# Reshaping a minibinder against molybdenum cofactor biosynthesis protein B

The target is molybdenum cofactor biosynthesis protein B from Bacillus cereus.

Target sequence: MSVTEHKKQAPKEVRCKIVTISDTRTEETDKSGQLLHELLKEAGHKVTSYEIVKDDKESIQQAVLAGYHKEDVDVVLTNGGTGITKRDVTIEAVSALLDKEIVGFGELFRMISYLEDIGSSAMLSRAIGGTIGRKVVFSMPGSSGAVRLAMNKLILPELGHITFELHRQ

Starting binder: DDVEEFREIFSGPEAARLRERKARLIARYMRAYERYRETGDREAYAEAVETLERLMSEVQREVEEEPELLPILIRLFFLYMRRLIRLQQ

Structure prediction before any mutation:
């Protein structure tokens, strides 16, 4: 069992909870949540839980903690509520739950958005990543473009590796 | 292994000037990680993770002036993410 073989261990199937934060969406209209489902499936991962909750700190925290407490969830992915208005409370709600923030996730998300996609309006887009116990949470904006960017550039390339690290004995 | 992965991030010709500019942080990371490898000292590992976080932050400011460095920043971020998660074990 060489160091090289350890580094190239087959990625685990990661079990994910999706949380969409919206006052108005239903499962049928939740385009960004549907995209998250599709991207995870295409990458060989599994969605074991999905819910839509309101733009409300307690509702967001309850949904994230429910994922943290489920044995069949390794990662919680939230989308929506990440702007800069008073009603955009996802970043604050999630940040309060984290044991440790993955510093720079939000800034890197904005930098990539600016350089590769949406220009200066990316400066208003917030995102956060971090750990709760042996699980990880990522929160991103609720548009299809933001989901595709965060997932393809920052999350999916490493999701199996970070889950492997969380499950080390 | 892990030293090889870190060193590889800075090994290309596109990274040469960045490697020179960040030589002190690179050396600090390498020393802290080597202490961890030799002794298993979790405080040395934590120092390595903190140094990597600082290095990532400084490279991010470089990318603002030199966008072609973005792939290096992303690779640093991936390494940082894995190290941070491991530290919490």
């Amino acid at each position: 069992m060489s160091v090289t073989e350890h580094k190239k261990q087959a990625p685990k199937e990661v079990r994910c909870k999706i949380v969409t934060i919206s006052d108005t969406r239903t499962e049928e209209t939740d385009k960004s949540g549907q995209l998250l489902h599709e991207l995870l499936k295409e990458a060989g991962h599994k969605v074991t839980s999905y819910e839509i909750v309101k733009d409300d700190k307690e509702s967001i925290q309850q949904a994230v903690l429910a994922g943290y407490h489920k044995e069949d969830v390794d990662v919680v992915l939230t989308n929506g509520g990440t702007g800069i208005t008073k009603r955009d409370v996802t970043i604050e709600a999630v940040s309060a739950l984290l044991d440790k923030e993955i510093v720079g996730f939000g800034e890197l998300f904005r930098m990539i958005s600016y350089l590769e996609d949406i220009g200066s309006s990316a400066m208003l887009s917030r995102a956060i990543g971090g750990t709760i116990g042996r699980k990880v949470v990522f929160s991103m904006p609720g548009s299809s473009g933001a989901v595709r960017l965060a997932m393809n550039k920052l999350i999916l390339p490493e999701l199996g590796h970070i889950t492997f690290e969380l499950h080390r004995q | 292994d892990d030293v090889e992965e870190f060193r590889e991030i800075f090994s290309g010709p596109e990274a040469a000037r960045l490697r020179e500019r960040k030589a002190r942080l690179i050396a600090r990371y390498m020393r802290a990680y080597e202490r961890y490898r030799e002794t298993g000292d979790r405080e040395a590992y934590a120092e390595a993770v903190e140094t990597l976080e600082r290095l990532m932050s400084e490279v991010q400011r470089e990318v603002e002036e030199e966008p072609e460095l973005l792939p290096i920043l992303i690779r640093l971020f991936f390494l940082y993410m894995r190290r941070l998660i491991r530290l919490q074990q």

Every structure and binding outcome here is predicted by computation rather than measured.

## Step 1: Phe78His, Leu84Phe

The binder changes phenylalanine 78 to histidine and leucine 84 to phenylalanine, both in helix 4. Phe78 rests against target Leu154, Pro157 and Glu158, and Leu84 against target Lys100 and Ile102. The predicted outcome for binding is an improvement, and this becomes the working design.

His78 hydrogen-bonds to the backbone of target Lys153, while Phe84 additionally reaches target Glu101. Either the polar ring or the broader nonpolar surface could be responsible.

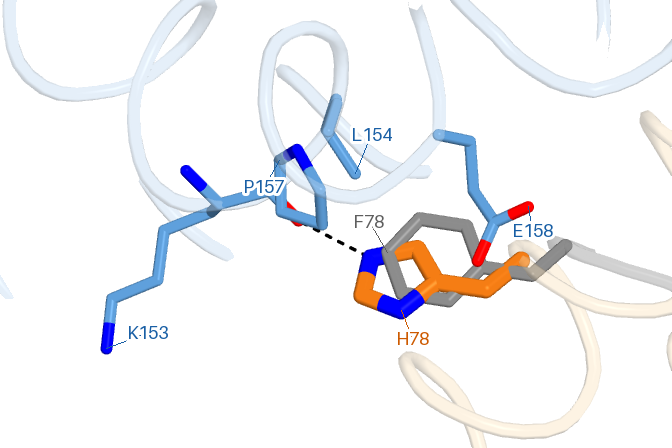
Phenylalanine 78 to histidine beside target Lys153 and Glu158, with the old side chain gray, the new orange and target residues blue. Dashes in these pictures mark polar contacts in a single prediction; the discussion ignores those that don't recur across predictions.

## Step 2: Arg7Asn, Gln60Phe, Ile85Ala

The swaps are arginine 7 to asparagine, glutamine 60 to phenylalanine and isoleucine 85 to alanine. Arg7 lacks a lasting contact, Gln60 meets target Met111, and Ile85 meets target Ile162, Glu165 and Leu166. This variant is predicted to bind far worse and is dropped. No reliable bound structure emerges to show why.

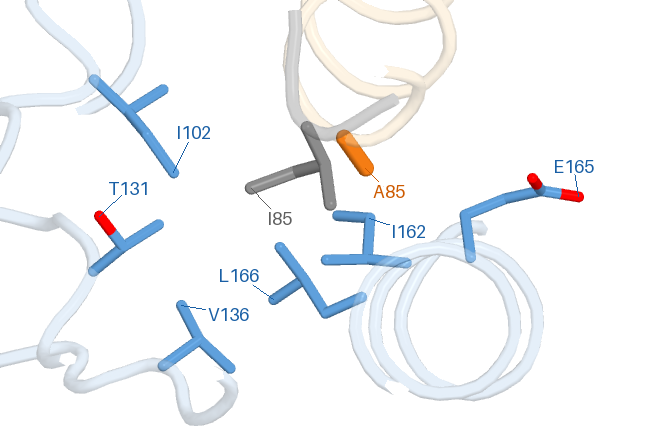
Isoleucine 85 to alanine near target Ile162, Glu165 and Leu166.

## Step 3: Lys22Tyr, Ile26Leu, Gln60Phe

This step takes lysine 22 to tyrosine, isoleucine 26 to leucine and glutamine 60 to phenylalanine. Only Gln60, in helix 3, consistently touches the target, at Met111. The changes slightly increase predicted affinity and are kept.

Phe60 spans target Glu107 and Met111. Aromatic rings pair well with methionine, though the two helix 2 swaps may contribute indirectly.

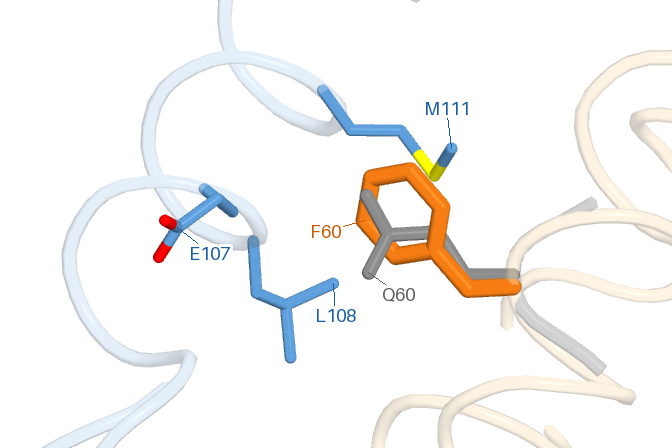
Glutamine 60 to phenylalanine near target Glu107 and Met111.

## Step 4: Met56Tyr, Phe77Tyr, Gln89Asp

Next come methionine 56 to tyrosine, phenylalanine 77 to tyrosine and glutamine 89 to aspartate. Phe77 nestles among target Ile102, Gly104, Phe105, Leu108 and Leu154; the others only graze the surface. The swaps seem to leave predicted affinity about where it was, so the working design stands.

Both tyrosines hydrogen-bond to the target backbone between Ile102 and Phe105, perhaps only repaying the cost of shedding water.

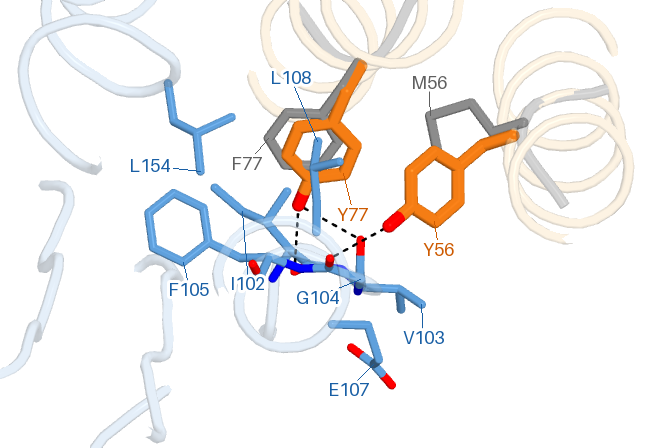
Phenylalanine 77 and methionine 56 to tyrosine near target Ile102 through Phe105.

## Step 5: Thr51Ile, Glu66Arg, His78Arg

The binder changes threonine 51 to isoleucine, glutamate 66 to arginine and histidine 78 to arginine. Only His78 steadily engages the target, at Lys153, Pro157 and Glu158. The computed outcome is a decline in binding, and nothing is kept.

Arg78 preserves those contacts, but binder Phe77 loses target Leu154, suggesting disturbed packing nearby.

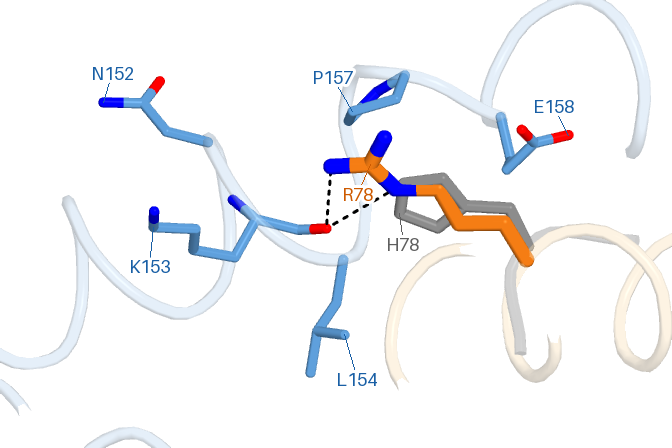
Histidine 78 to arginine near target Lys153, Pro157 and Glu158.

## Step 6: Leu70Gln, Phe77Tyr, Phe84Tyr

The swaps are leucine 70 to glutamine, phenylalanine 77 to tyrosine and phenylalanine 84 to tyrosine. On the target, the old residues respectively cover Met111 and Ile112, the Phe105 patch, and Lys100 through Ile102. This variant binds far worse in prediction and is discarded.

Its placement is uncertain, but making three nonpolar contact residues more polar plausibly discourages their burial.

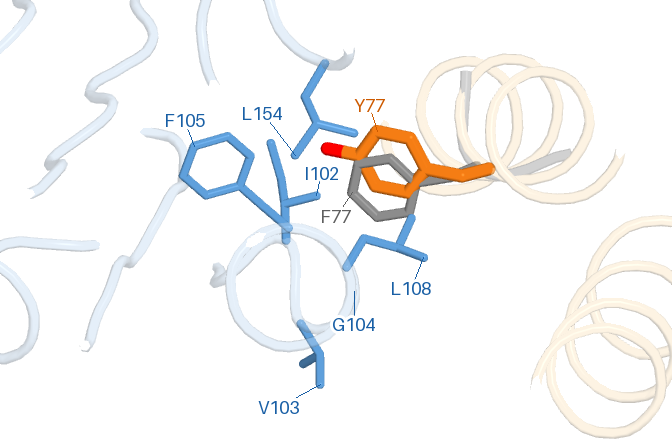
Phenylalanine 77 to tyrosine near target Phe105 and Leu108.

## Step 7: Glu64Ile, Leu70Lys, Ile85Arg

This step takes glutamate 64 to isoleucine, leucine 70 to lysine and isoleucine 85 to arginine. Glu64 brushes target Met111, Leu70 covers target Met111 and Ile112, and Ile85 meets target Ile162, Glu165 and Leu166. The changes sharply decrease predicted affinity and are rejected.

No dependable complex results, possibly because two charges land on largely hydrophobic patches.

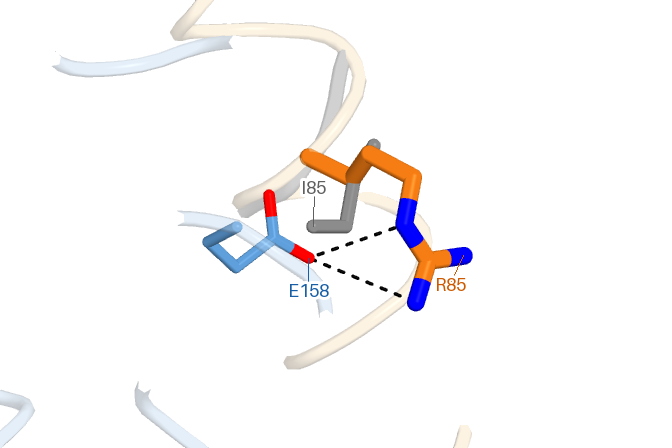
Isoleucine 85 to arginine with target Glu158, the old binder overlaid on the new pose.

## Step 8: Arg37Lys, His78Ala, Ile85Leu

Here the swaps are arginine 37 to lysine, histidine 78 to alanine and isoleucine 85 to leucine. Arg37 has no regular target partner, His78 bonds to target Lys153, and Ile85 sits by target Ile162. Modelled affinity appears lower, and the working design stays.

Ala78 gives up the hydrogen bond and target Pro157, while Leu85 trades target Glu165 for Ile102. Either change could be costly.

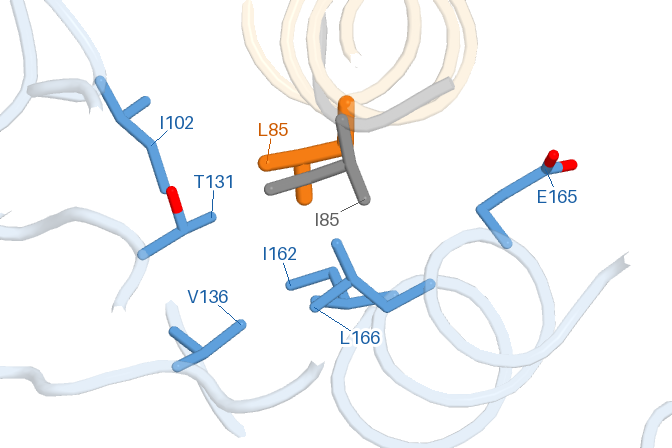
Isoleucine 85 to leucine near target Ile102, Ile162 and Leu166.

## Step 9: Phe60Arg, His78Tyr, Phe84Arg

The binder changes phenylalanine 60 to arginine, histidine 78 to tyrosine and phenylalanine 84 to arginine. The old rings lie by target Met111, Pro157 and Ile102, respectively. The predicted outcome is a steep decline in binding, and the variant is dropped.

Without a trustworthy structure, replacing two hydrophobic rings with charges is only a likely cause.

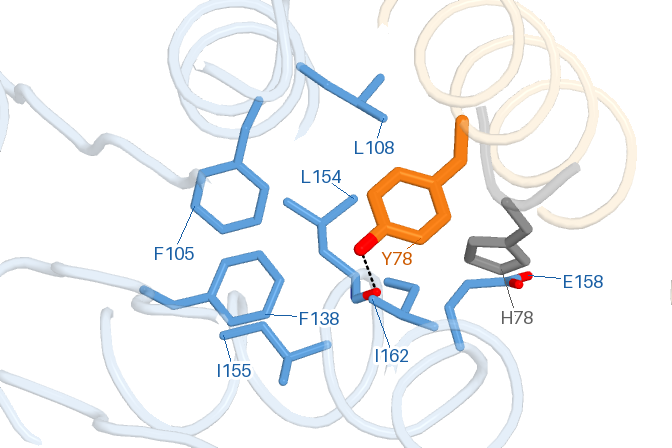
Histidine 78 to tyrosine with target Phe105, Leu154 and Glu158.

## Step 10: His78Lys, Arg82Lys

The swaps are histidine 78 to lysine and arginine 82 to lysine. His78 bonds to target Lys153; Arg82 forms a salt bridge with target Glu158 and leans on His161. This variant is expected to bind far worse and is set aside.

Lys82 keeps the bridge, but Lys78 loses the backbone bond. Positive charge apparently cannot replace the original side chains' geometry.

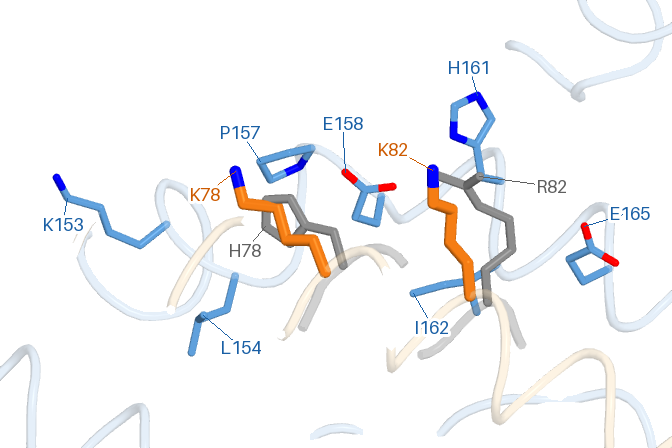
Arginine 82 and histidine 78 to lysine near target Lys153, Glu158 and His161.

## Step 11: His78Arg, Gln88Val

This step takes histidine 78 to arginine and glutamine 88 to valine. His78 adjoins target Lys153, Pro157 and Glu158, and Gln88 touches target Lys100. The pair decreases computed affinity and is not kept.

Both replacements retain those partners, yet binder Phe77 loses target Ile102 and Leu154, and binder Met81 loses target Phe138. The cost may again lie in neighboring packing.

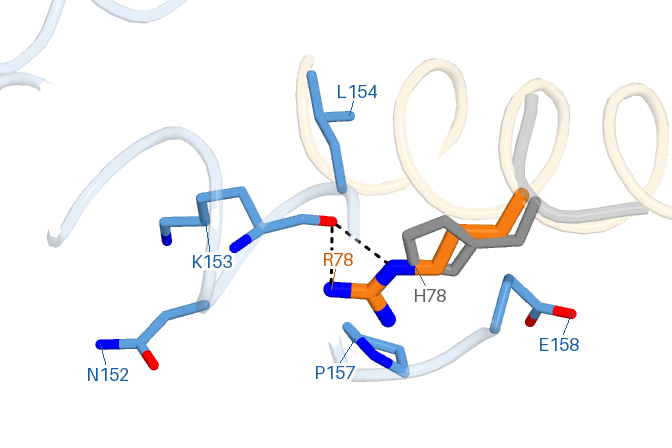
Histidine 78 to arginine near target Lys153 and Leu154.

## Step 12: Asp2Glu, Met30Phe, Ile85Ala

Next come aspartate 2 to glutamate, methionine 30 to phenylalanine and isoleucine 85 to alanine. Only Ile85 has steady target partners: Ile162, Glu165 and Leu166. The swaps seem to leave predicted affinity slightly higher, and all enter the working design.

Ala85 keeps those partners, binder Met81 gains target Ile162, and binder Gln88 and Gln89 engage target Leu166, the latter through a backbone hydrogen bond. Alanine may let the helix settle closer, although Glu2 approaches the like-charged target Glu165. With Phe60 and Ala85 both accommodated, step 2's loss probably involves Asn7 or that particular combination.

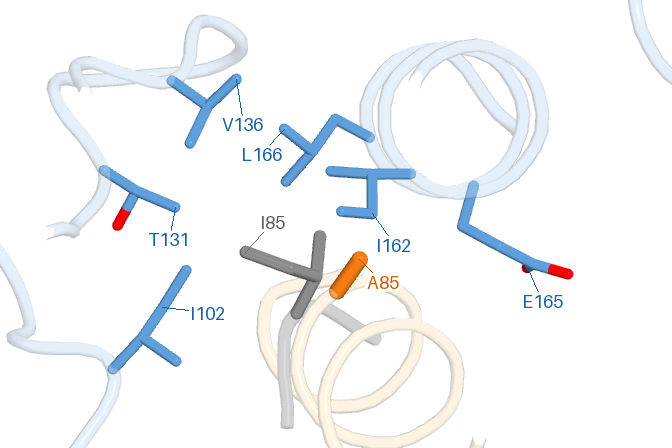
Isoleucine 85 to alanine beside target Ile162, Glu165 and Leu166.

## Step 13: Phe84Trp, Gln88Glu, Gln89Glu

The binder changes phenylalanine 84 to tryptophan, glutamine 88 to glutamate and glutamine 89 to glutamate. Phe84 covers target Lys100 through Ile102, and both glutamines touch target Leu166. The outcome for predicted binding is a decline, so the working design stands.

The glutamates form salt bridges with target Lys100 and Arg168 but abandon Leu166, perhaps a poor exchange when water competes for charges.

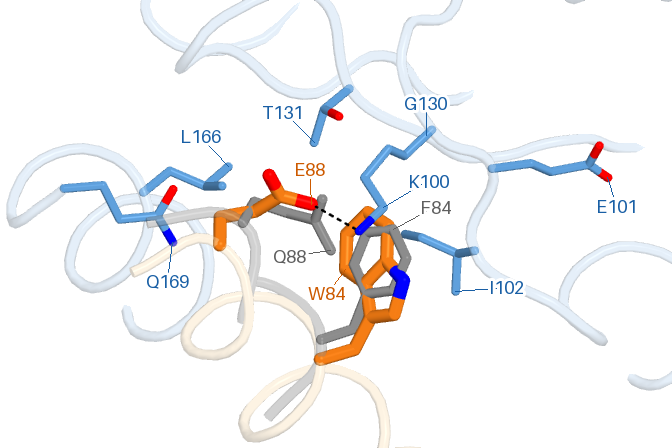
Phenylalanine 84 to tryptophan and glutamine 88 to glutamate near target Lys100 and Thr131.

## Step 14: Ala85Ile, Gln88Ala

The swaps are alanine 85 to isoleucine and glutamine 88 to alanine. Both old residues contact target Leu166. This variant is predicted to bind worse and is dropped.

Ile85 adds target Ile102, but Ala88 misses target Leu166 and binder Gln89 loses its hydrogen bond, consistent with a less snug helix end.

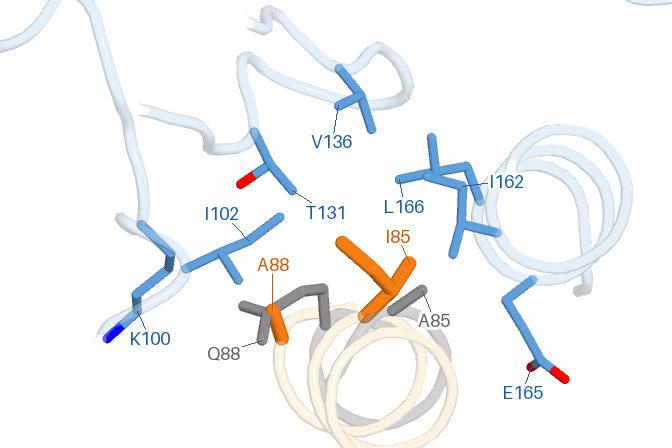
Alanine 85 to isoleucine and glutamine 88 to alanine near target Lys100 and Leu166.

## Step 15: Val63Trp, His78Asp, Gln88Trp

This step takes valine 63 to tryptophan, histidine 78 to aspartate and glutamine 88 to tryptophan. The old residues meet target Met111, Glu158 and Lys100, respectively, among others. The changes greatly decrease modelled affinity and are rejected.

The binder's position becomes uncertain. Crowding by tryptophan and repulsion between Asp78 and target Glu158 are both plausible.

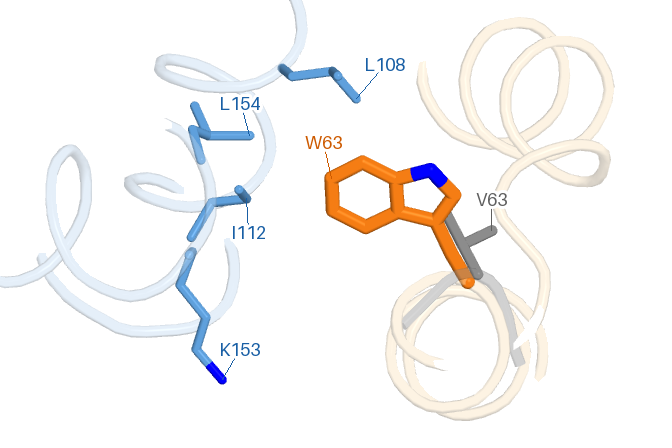
Valine 63 to tryptophan with target Leu108 and Ile112, the old binder overlaid on the new pose.

## Step 16: Arg82Lys, Ala85Ile, Gln88Val

Here the swaps are arginine 82 to lysine, alanine 85 to isoleucine and glutamine 88 to valine. Arg82 pairs with target Glu158, while the others share target Leu166. Predicted affinity appears lower, and the working design stays.

Lys82 retains the salt bridge but nears target Lys7, and Val88 lets go of target Leu166. Repulsion and altered packing may both count.

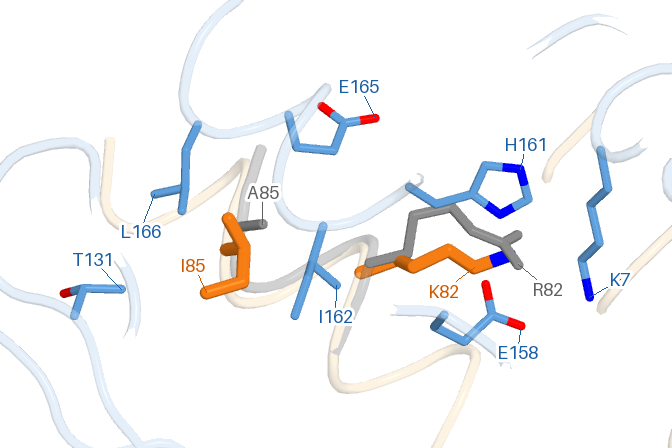
Arginine 82 to lysine and alanine 85 to isoleucine near target Lys7, Glu158 and Ile162.

## Step 17: Asp1Phe, Phe84Tyr

The binder changes aspartate 1 to phenylalanine and phenylalanine 84 to tyrosine. Asp1 skims target Met1, and Phe84 lies along target Lys100 through Ile102. The computed outcome is a large decline in binding, and neither swap is kept.

Phe1 meets target His6, and Tyr84 hydrogen-bonds to the backbone of target Lys100 and Glu101. Binder Phe77 and Gln88 each lose some packing, but the contacts do not explain so large a drop.

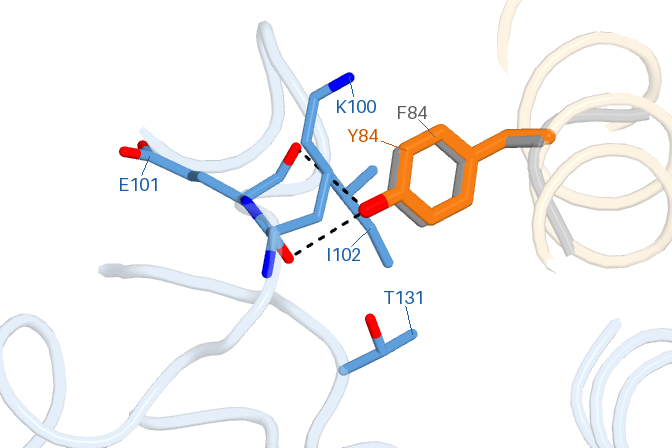
Phenylalanine 84 to tyrosine near target Lys100, Glu101 and Ile102.

## The resulting design and what this target wants

The best design comes from step 12, carries the swaps of steps 1 and 3, and is predicted to bind far better than the starting binder.

Final binder: DEVEEFREIFSGPEAARLRERYARLLARYFRAYERYRETGDREAYAEAVETLERLMSEVFREVEEEPELLPILIRLFHLYMRRFARLQQ

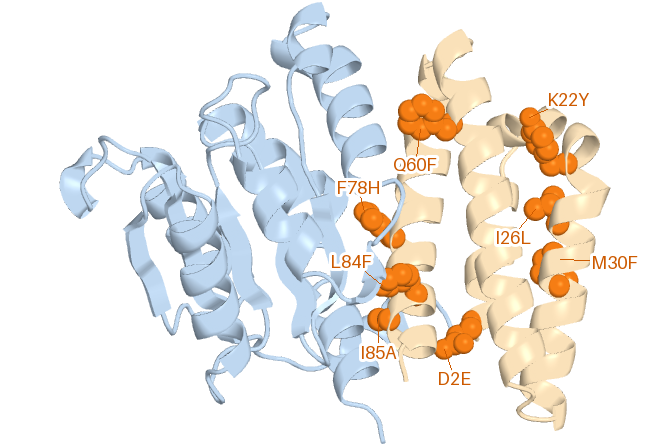
The final complex, with the target pale blue, the binder pale orange and side chains that differ from the start as orange spheres.

The predictions favor a hydrophobic face on binder helix 4, where Leu70, Leu73, Ile74, Phe77 and Met81 cover target Ile102, Phe105, Leu108, Ile112 and Ile162. Phenylalanines flank it, at binder position 60 against target Met111 and at 84 along target Lys100 through Ile102.

They also favor precise polar partners: binder His78 for the target's Lys153 backbone, and binder Arg82 for target Glu158. At the binder's end, a small Ala85 with neutral Gln88 and Gln89 suits the surface around target Leu166.

The predictions disfavor variants that put charges on the hydrophobic face or replace His78, and extra hydrogen bonds or salt bridges promise no gain. Because the swaps always come in groups, each single-position preference remains an inference.